# Substitutions in a minibinder against ketopantoate hydroxymethyltransferase

Our target is ketopantoate hydroxymethyltransferase from Bacillales.

Target sequence: MIPTAFQSDIASFVESQIAKVQINGTFDITNFIVKSVVGNKVNMSYEIPFGSVAEVKTMALLKAGDQVISINDVYLPISSDTNITHTFTILEVG

Starting binder: EELRELFRRALEEIMDILSSPEDSEEETERKLREVIRRYKEEASEEEDEEFDEQLEFLFDVALSLYMNGNGASKRFRVEEEFEFRKSGKKESE

This is the structural model for those sequences.
């Protein structure tokens, strides 16, 4: 069983490795409104500007150097500036 | 408590290794394995079996983040949630 303090340390490590969000493999967001750790969660908030993409198909968290931390299929048409609240939770598998 | 300190030092070394983008994948994996091996050996003097499991968990996380970040491991899982809002337009003031 992984102690809670350790899970928080790992979440902080992940947070420190997140450099940007990449939308559809092409549009980079480097300016995070929120990027913080609470417990075993990395909490992020960022904005997808209107005009950047017509619709979101994938959202990826990338390290510096463009290595992928995570990638998700997320369908979202962009008709206005859109704020994303993004939570990355690290859970122990028994 | 001394094992927690040892764990933090291992984590810091691993963070340094992963923050070095010039290393090849083979060099990075080799360095990570060396760190884990060294700390397991140092911790064996403390005779704490849970610490070995914690180090293996750390290795799995670090390797997953390095190799492609799709986080699938037998020791941990990642859940991601997204909430979308239009730019919080002022509204009625």
């Amino acid at each position: 069983m992984i102690p809670t303090a350790f899970q928080s340390d790992i979440a902080s490590f992940v947070e420190s490795q997140i450099a940007k969000v990449q939308i559809n493999g092409t549009f980079d967001i480097t300016n995070f409104i929120v990027k913080s750790v609470v417990g075993n969660k990395v909490n992020m908030s960022y904005e997808i500007p209107f005009g950047s993409v017509a619709e979101v198909k994938t959202m990826a968290l990338l390290k510096a150097g463009d290595q992928v931390i995570s990638i998700n299929d997320v369908y979202l048409p962009i008709s206005s500036d859109t704020n994303i609240t993004h939570t990355f939770t690290i859970l122990e598998v028994g | 408590e001394e094992l927690r300190e040892l764990f933090r030092r291992a984590l810091e070394e691993i963070m340094d290794i992963l923050s070095s983008p010039e290393d090849s994948e083979e060099e990075t994996e080799r360095k990570l394995r060396e760190v884990i091996r060294r700390y397991k050996e140092e911790a064996s003097e403390e005779e704490d079996e849970e610490f070995d499991e914690q180090l293996e968990f750390l290795f799995d996380v670090a390797l997953s983040l390095y190799m492609n970040g799709n986080g699938a491991s037998k020791r941990f899982r990642v859940e991601e949630e997204f909430e979308f809002r239009k730019s919080g337009k002022k509204e009625s003031e």

The structures and effects we discuss are all model predictions, and none has been checked by experiment.

Round 1. We begin with Gly71Leu, in a binder loop where glycine makes no lasting contact with the target. The variant is predicted to bind more tightly and becomes the template, our best design so far. Leucine shows no lasting contact here either, although the binder's Arg4 and Phe51 now reach target Phe6. Replacing a flexible glycine may steady the loop.

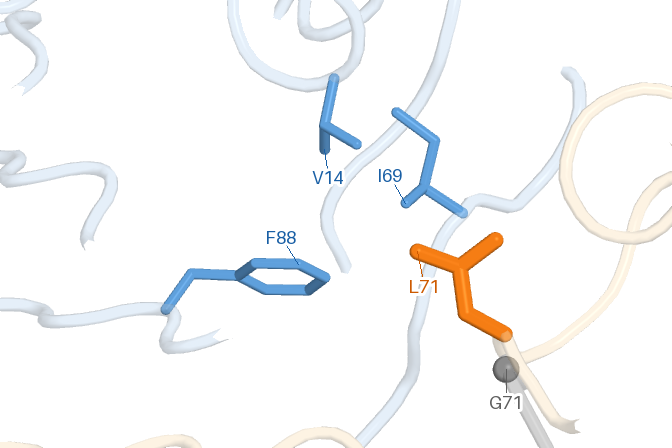
Gly71Leu near target Val14, Ile69 and Phe88, with old side chains in gray, new ones in orange and target residues in blue. In every panel, a dashed line is a polar contact in that particular model; the text goes by what most predictions agree on, which may be fewer bonds.

Round 2. Next come Gln54Ala and Phe82Tyr together. Gln54, in the third helix, touches target Ile2, Pro3 and Phe6, while Phe82, on the binder's strand, lies against target Met59, Asn72, Val74 and His86. The pair is predicted to bind much more tightly and enters the template. Ala54 keeps Ile2 and Phe6, and Tyr82 keeps the same neighbors while forming a hydrogen bond to Asn72. A hydroxyl plausibly suits this partly polar site, but we cannot divide the credit between the substitutions.

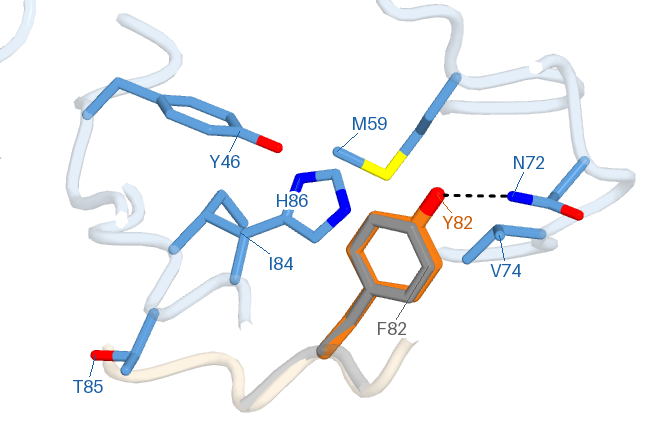
Phe82Tyr among target residues including Met59, Asn72, Val74 and His86.

Round 3. Leu18Tyr changes a residue of the first helix that rests on target Phe13. This is predicted to be damaging, so the template stands. Tyrosine touches Phe13 and also target Gln17, but the binder's Leu58 loses Phe13. The larger ring may disturb the packing around it.

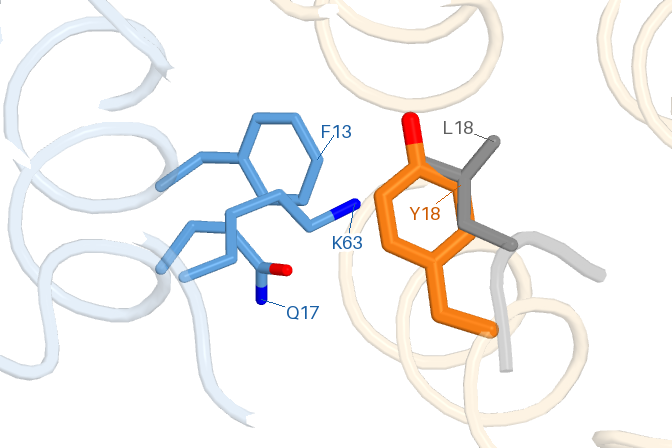
Leu18Tyr with target Phe13, Gln17 and Lys63.

Round 4. In the same helix we try Phe7Ile, where the ring spans target Phe6, Asp9 and Ile10. Predicted binding is much weaker, and we keep phenylalanine. Isoleucine reaches only Phe6, and the salt bridge from binder Arg8 to target Asp9 disappears. A shorter, branched side chain probably cannot cover this surface.

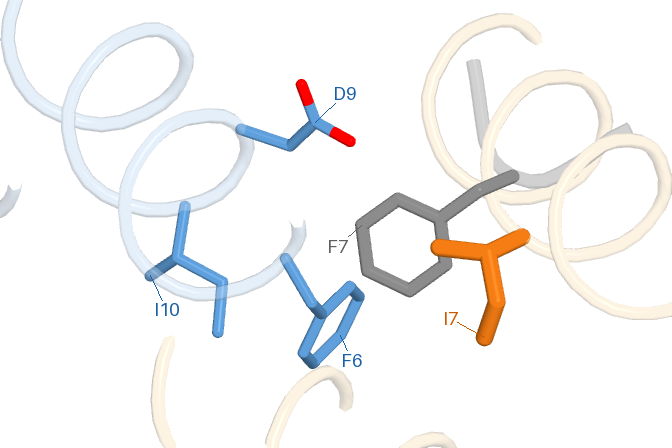
Phe7Ile with target Phe6, Asp9 and Ile10.

Round 5. Glu42Ile takes us to the second helix, where glutamate has no regular partner on the target. The substitution is predicted to be advantageous, and the template adopts it. Isoleucine also stays clear of the target, so the contacts offer no explanation. An effect on the binder's own fold is possible.

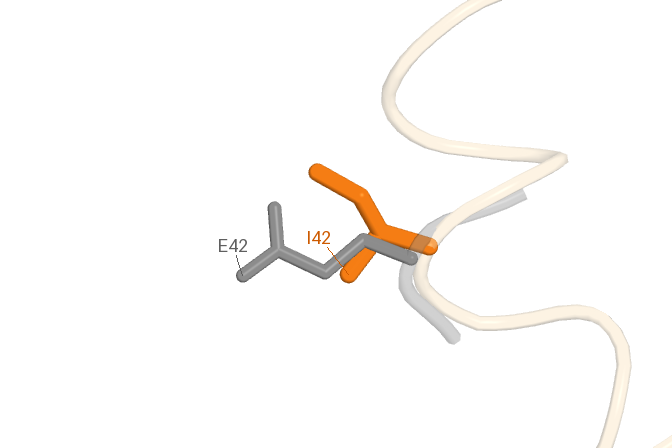
Glu42Ile, with no target residue close enough to draw.

Round 6. We now combine Met15Lys and Arg75Asn. Met15 lies against target Phe13, and Arg75, in a loop, forms a main-chain hydrogen bond with target Val93. This variant is predicted to bind more weakly and is set aside. Both contacts survive, but the binder's Asn68 and Asn70 lose hydrogen bonds to the target backbone. A charge beside Phe13 may be unfavorable, though either substitution could be responsible.

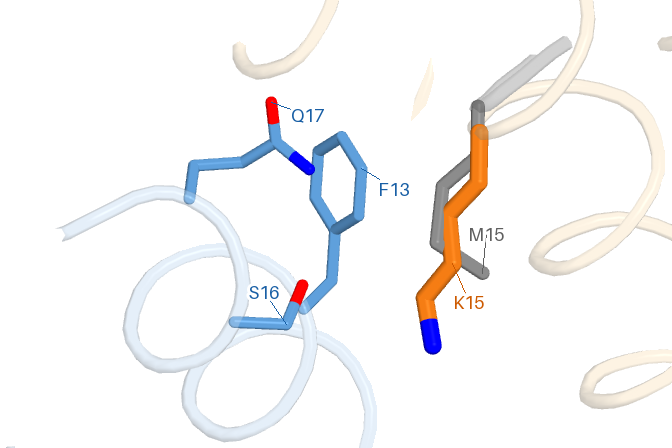
Met15Lys with target Phe13, Ser16 and Gln17.

Round 7. Back on the strand, Phe84Gln replaces a ring that contacts target Val74, Leu76 and Ile84. The prediction is weaker binding, so Phe84 stays. Glutamine only grazes target Leu76, Thr82, Asn83 and Ile84. Its polar amide is probably a poor cover for this hydrophobic patch.

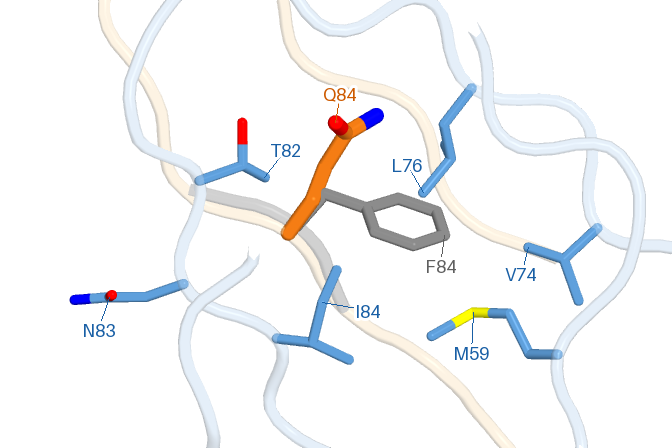
Phe84Gln among target residues including Val74, Leu76 and Ile84.

Round 8. Here we pair Glu80Leu with Tyr82Gln. Glu80 hydrogen-bonds to target Ser70, Asn72 and His86 and touches Phe88; Tyr82 bonds to that same Asn72 and contacts target Met59, Val74 and His86. Together they are predicted to be highly damaging, and neither is kept. Leu80 touches Asn72 and Phe88 without hydrogen bonding, while Gln82 retains only His86, now with a hydrogen bond. Lost polar bonds and lost ring packing could both contribute.

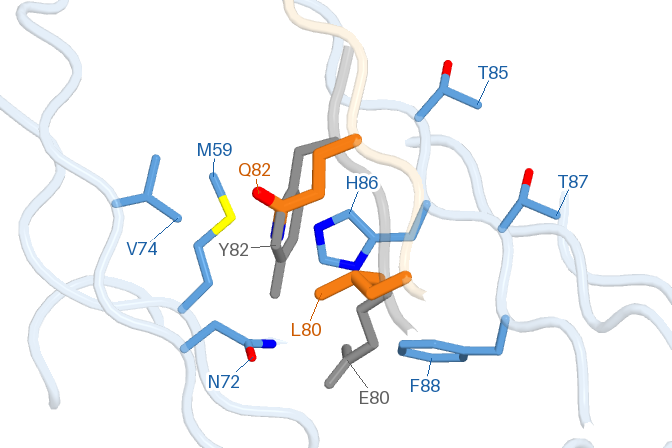
Glu80Leu and Tyr82Gln with target residues including Met59, Asn72, Val74, His86 and Phe88.

Round 9. Glu80Ile changes that glutamate alone, with its bonds to target Ser70, Asn72 and His86 and its contact with Phe88. The variant is predicted to bind far more weakly, leaving the template unchanged. Isoleucine holds only Phe88. Since Tyr82 is still present, we can infer that Glu80 matters in its own right, probably because a hydrocarbon cannot satisfy those polar partners.

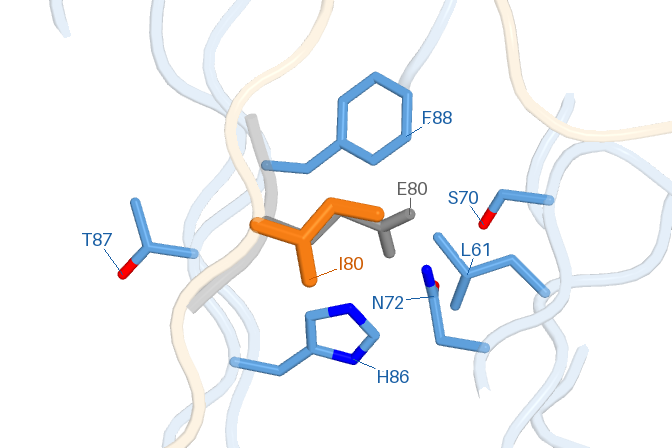
Glu80Ile with target residues including Ser70, Asn72, His86 and Phe88.

Round 10. Near the binder's N-terminus we make Arg4Pro. Arginine touches target Ala5, Phe6 and Asp9, forming a salt bridge with the last. The change is predicted to be tolerated, with no real gain, and we retain arginine. Proline merely brushes Phe6. The salt bridge therefore looks dispensable, perhaps because binder Arg8 also pairs with Asp9, and proline is often accommodated in a helix's first turn.

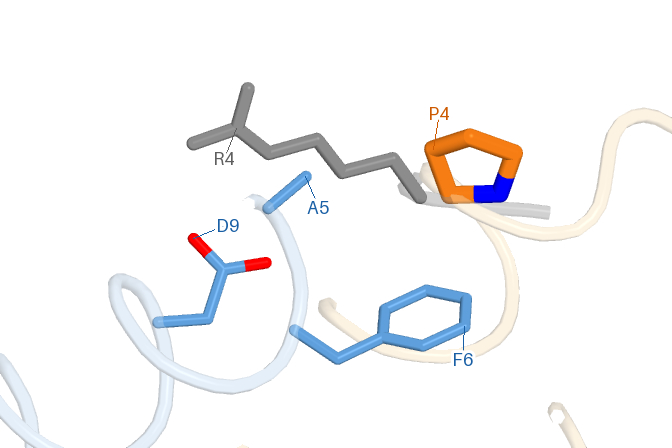
Arg4Pro with target Ala5, Phe6 and Asp9.

Round 11. Leu58Pro falls within the third helix, where leucine contacts target Ile10 and Phe13. It is predicted to be severely damaging and goes no further. Proline keeps Ile10 but loses Phe13. It also lacks the amide hydrogen needed in mid-helix, so it probably distorts the helix as well as removing packing.

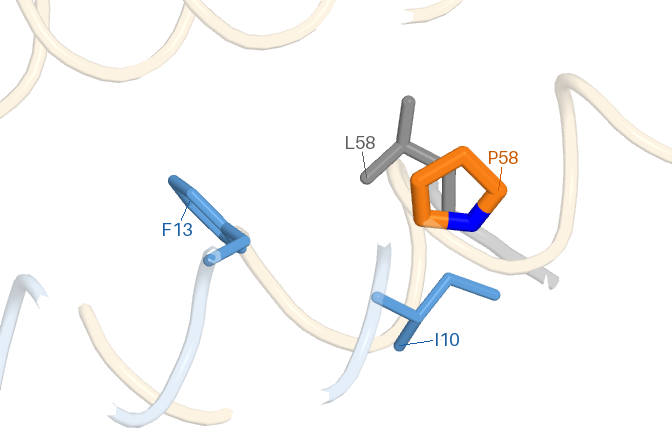
Leu58Pro with target Ile10 and Phe13.

Round 12. We return to the loop with Leu71Ala. In the current template, Leu71 touches target Val14 and Phe88 and makes a main-chain hydrogen bond with target Ile69. Alanine is predicted to bind more weakly, so leucine remains. The new residue has no lasting target contact. With glycine also less favorable here, a larger hydrophobic side chain seems to help seat the loop.

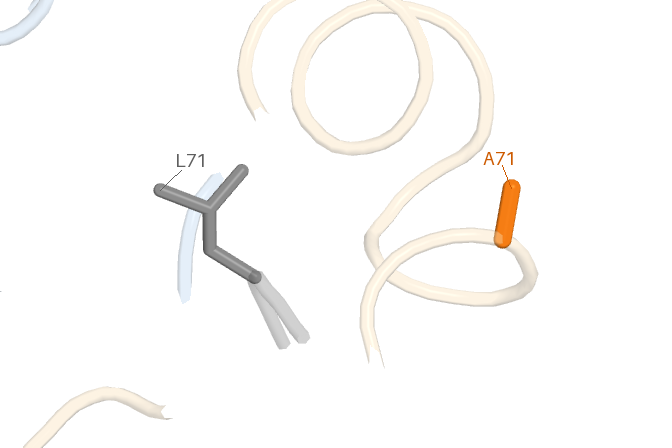
Leu71Ala, with the old binder laid onto the new pose and no target residue close enough to draw.

Round 13. Phe51Leu comes with Glu91Asp. Phe51, in the third helix, meets target Phe6, whereas Glu91, in the binder's tail, has no consistent target contact. The combination is predicted to bind much more weakly and is dropped. Neither new residue holds on to the target, and binder Gly69 and Asn70 lose hydrogen bonds to its backbone. Losing the aromatic contact is a plausible cause, but we cannot exclude Asp91.

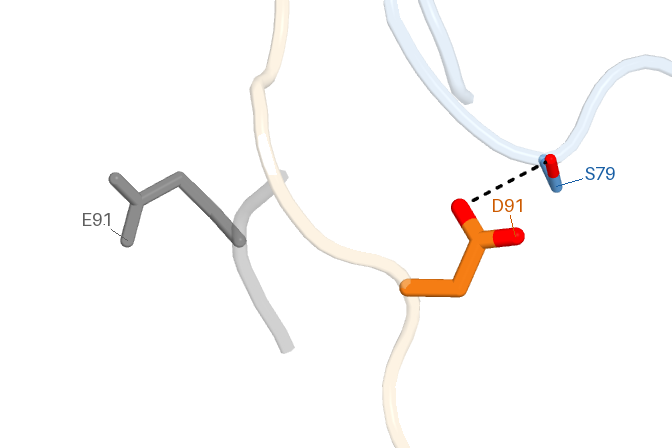
Glu91Asp near target Ser79, with the old binder laid onto the new pose.

Round 14. Now we take Phe51Met with Val78Ala. Phe51 sits against target Phe6, and Val78, on the strand, against target Phe88. Predicted binding falls sharply, and we stay with the template. Both new residues keep those partners, but binder Leu58 loses target Ile10, and Asn68 and Asn70 lose bonds to the target backbone. Smaller side chains may fill these sites less well, although neither substitution is tried alone.

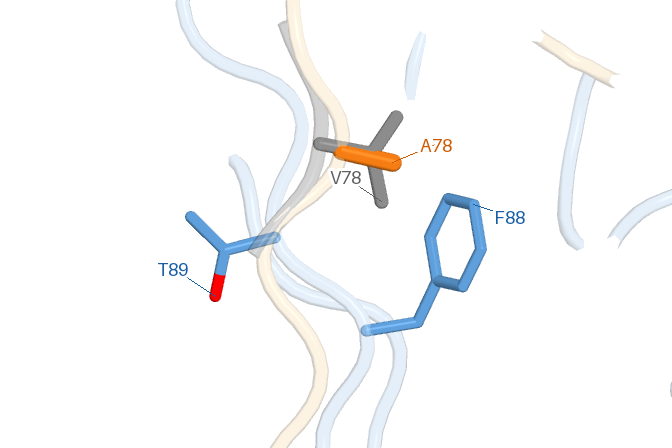
Val78Ala with target Phe88 and Thr89.

Round 15. Leu18Trp revisits the leucine beside target Phe13. The variant is predicted to bind far more weakly, and Leu18 stays. Tryptophan keeps Phe13 and adds a hydrogen bond to target Gln17, yet binder Leu58 loses Phe13, just as with tyrosine. The bigger ring fares worse, which suggests crowding that an extra bond cannot offset.

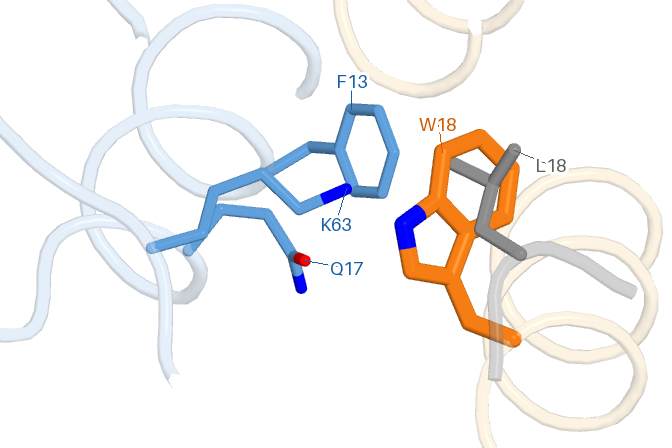
Leu18Trp with target Phe13, Gln17 and Lys63.

Round 16. Glu81Lys reverses the charge of a strand residue whose main chain bonds to target Thr87. The substitution is predicted to be tolerated without improving on the template, so it is not adopted. Lysine makes the same bond. Because the contact runs through the backbone, the side chain's charge probably matters little.

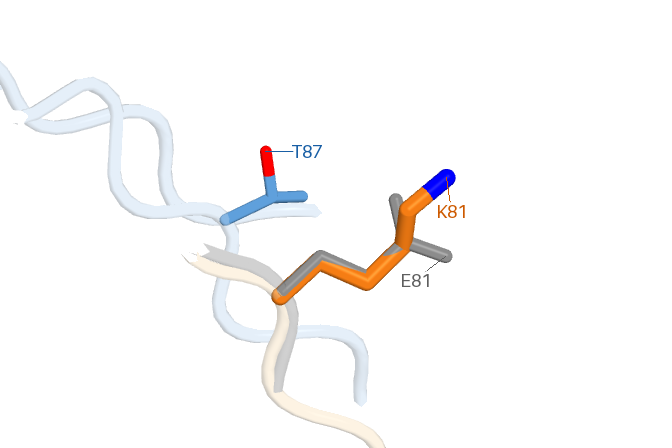
Glu81Lys with target Thr87.

Round 17. With Tyr82His we replace the ring that touches target Met59, Val74 and His86 and bonds to Asn72. Histidine is predicted to be damaging, so we keep tyrosine. It touches Met59, Asn72 and His86, but loses Val74 and hydrogen-bonds to His86 instead of Asn72. The smaller ring apparently cannot match tyrosine's reach.

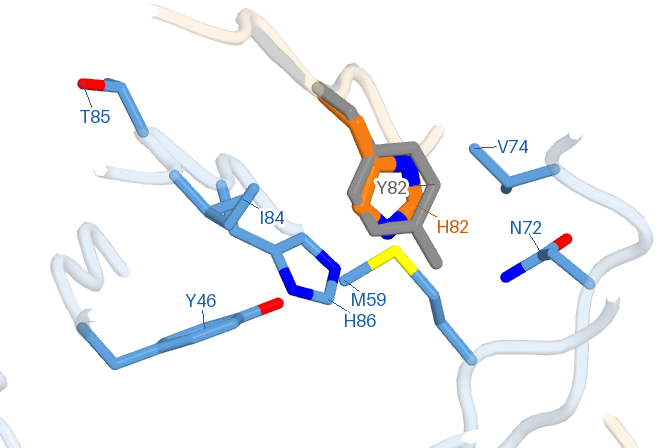
Tyr82His among target residues including Met59, Asn72, Val74 and His86.

Our best design is thus the template from round 5, carrying Glu42Ile, Gln54Ala, Gly71Leu and Phe82Tyr. It is predicted to bind much more tightly than the starting binder, with a confidently modelled interface.

Final binder: EELRELFRRALEEIMDILSSPEDSEEETERKLREVIRRYKEIASEEEDEEFDEALEFLFDVALSLYMNGNLASKRFRVEEEYEFRKSGKKESE

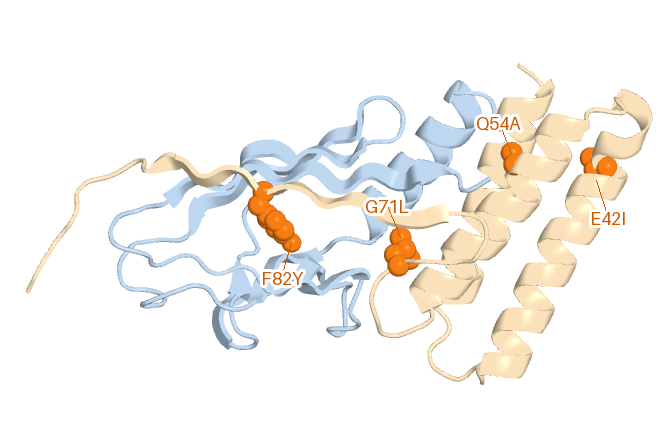
The final complex, with the target in pale blue, the binder in pale orange and the side chains that differ from the start as orange spheres.

So what does this target want? The predictions favor hydrophobic cover for its helical face at Phe6, Ile10 and Phe13. On the binder, that means a ring at Phe7, leucine at positions 18 and 58, and possibly a ring at Phe51. They also favor Leu71 in the loop, against target Val14 and Phe88.

The binder's strand pairs with the target's through the backbone, and its side chains do best when they match the surface beneath. Glu80 supplies hydrogen bonds to target Ser70, Asn72 and His86, Tyr82 combines ring packing with a bond to Asn72, and Phe84 covers target Val74, Leu76 and Ile84. Binder positions 4 and 81 appear more forgiving, and Ile42 is favored for reasons the interface does not reveal.

The predictions argue against bulky rings at binder position 18, proline within the third helix, hydrophobic replacements for Glu80, and smaller side chains at positions 7, 71, 82 and 84.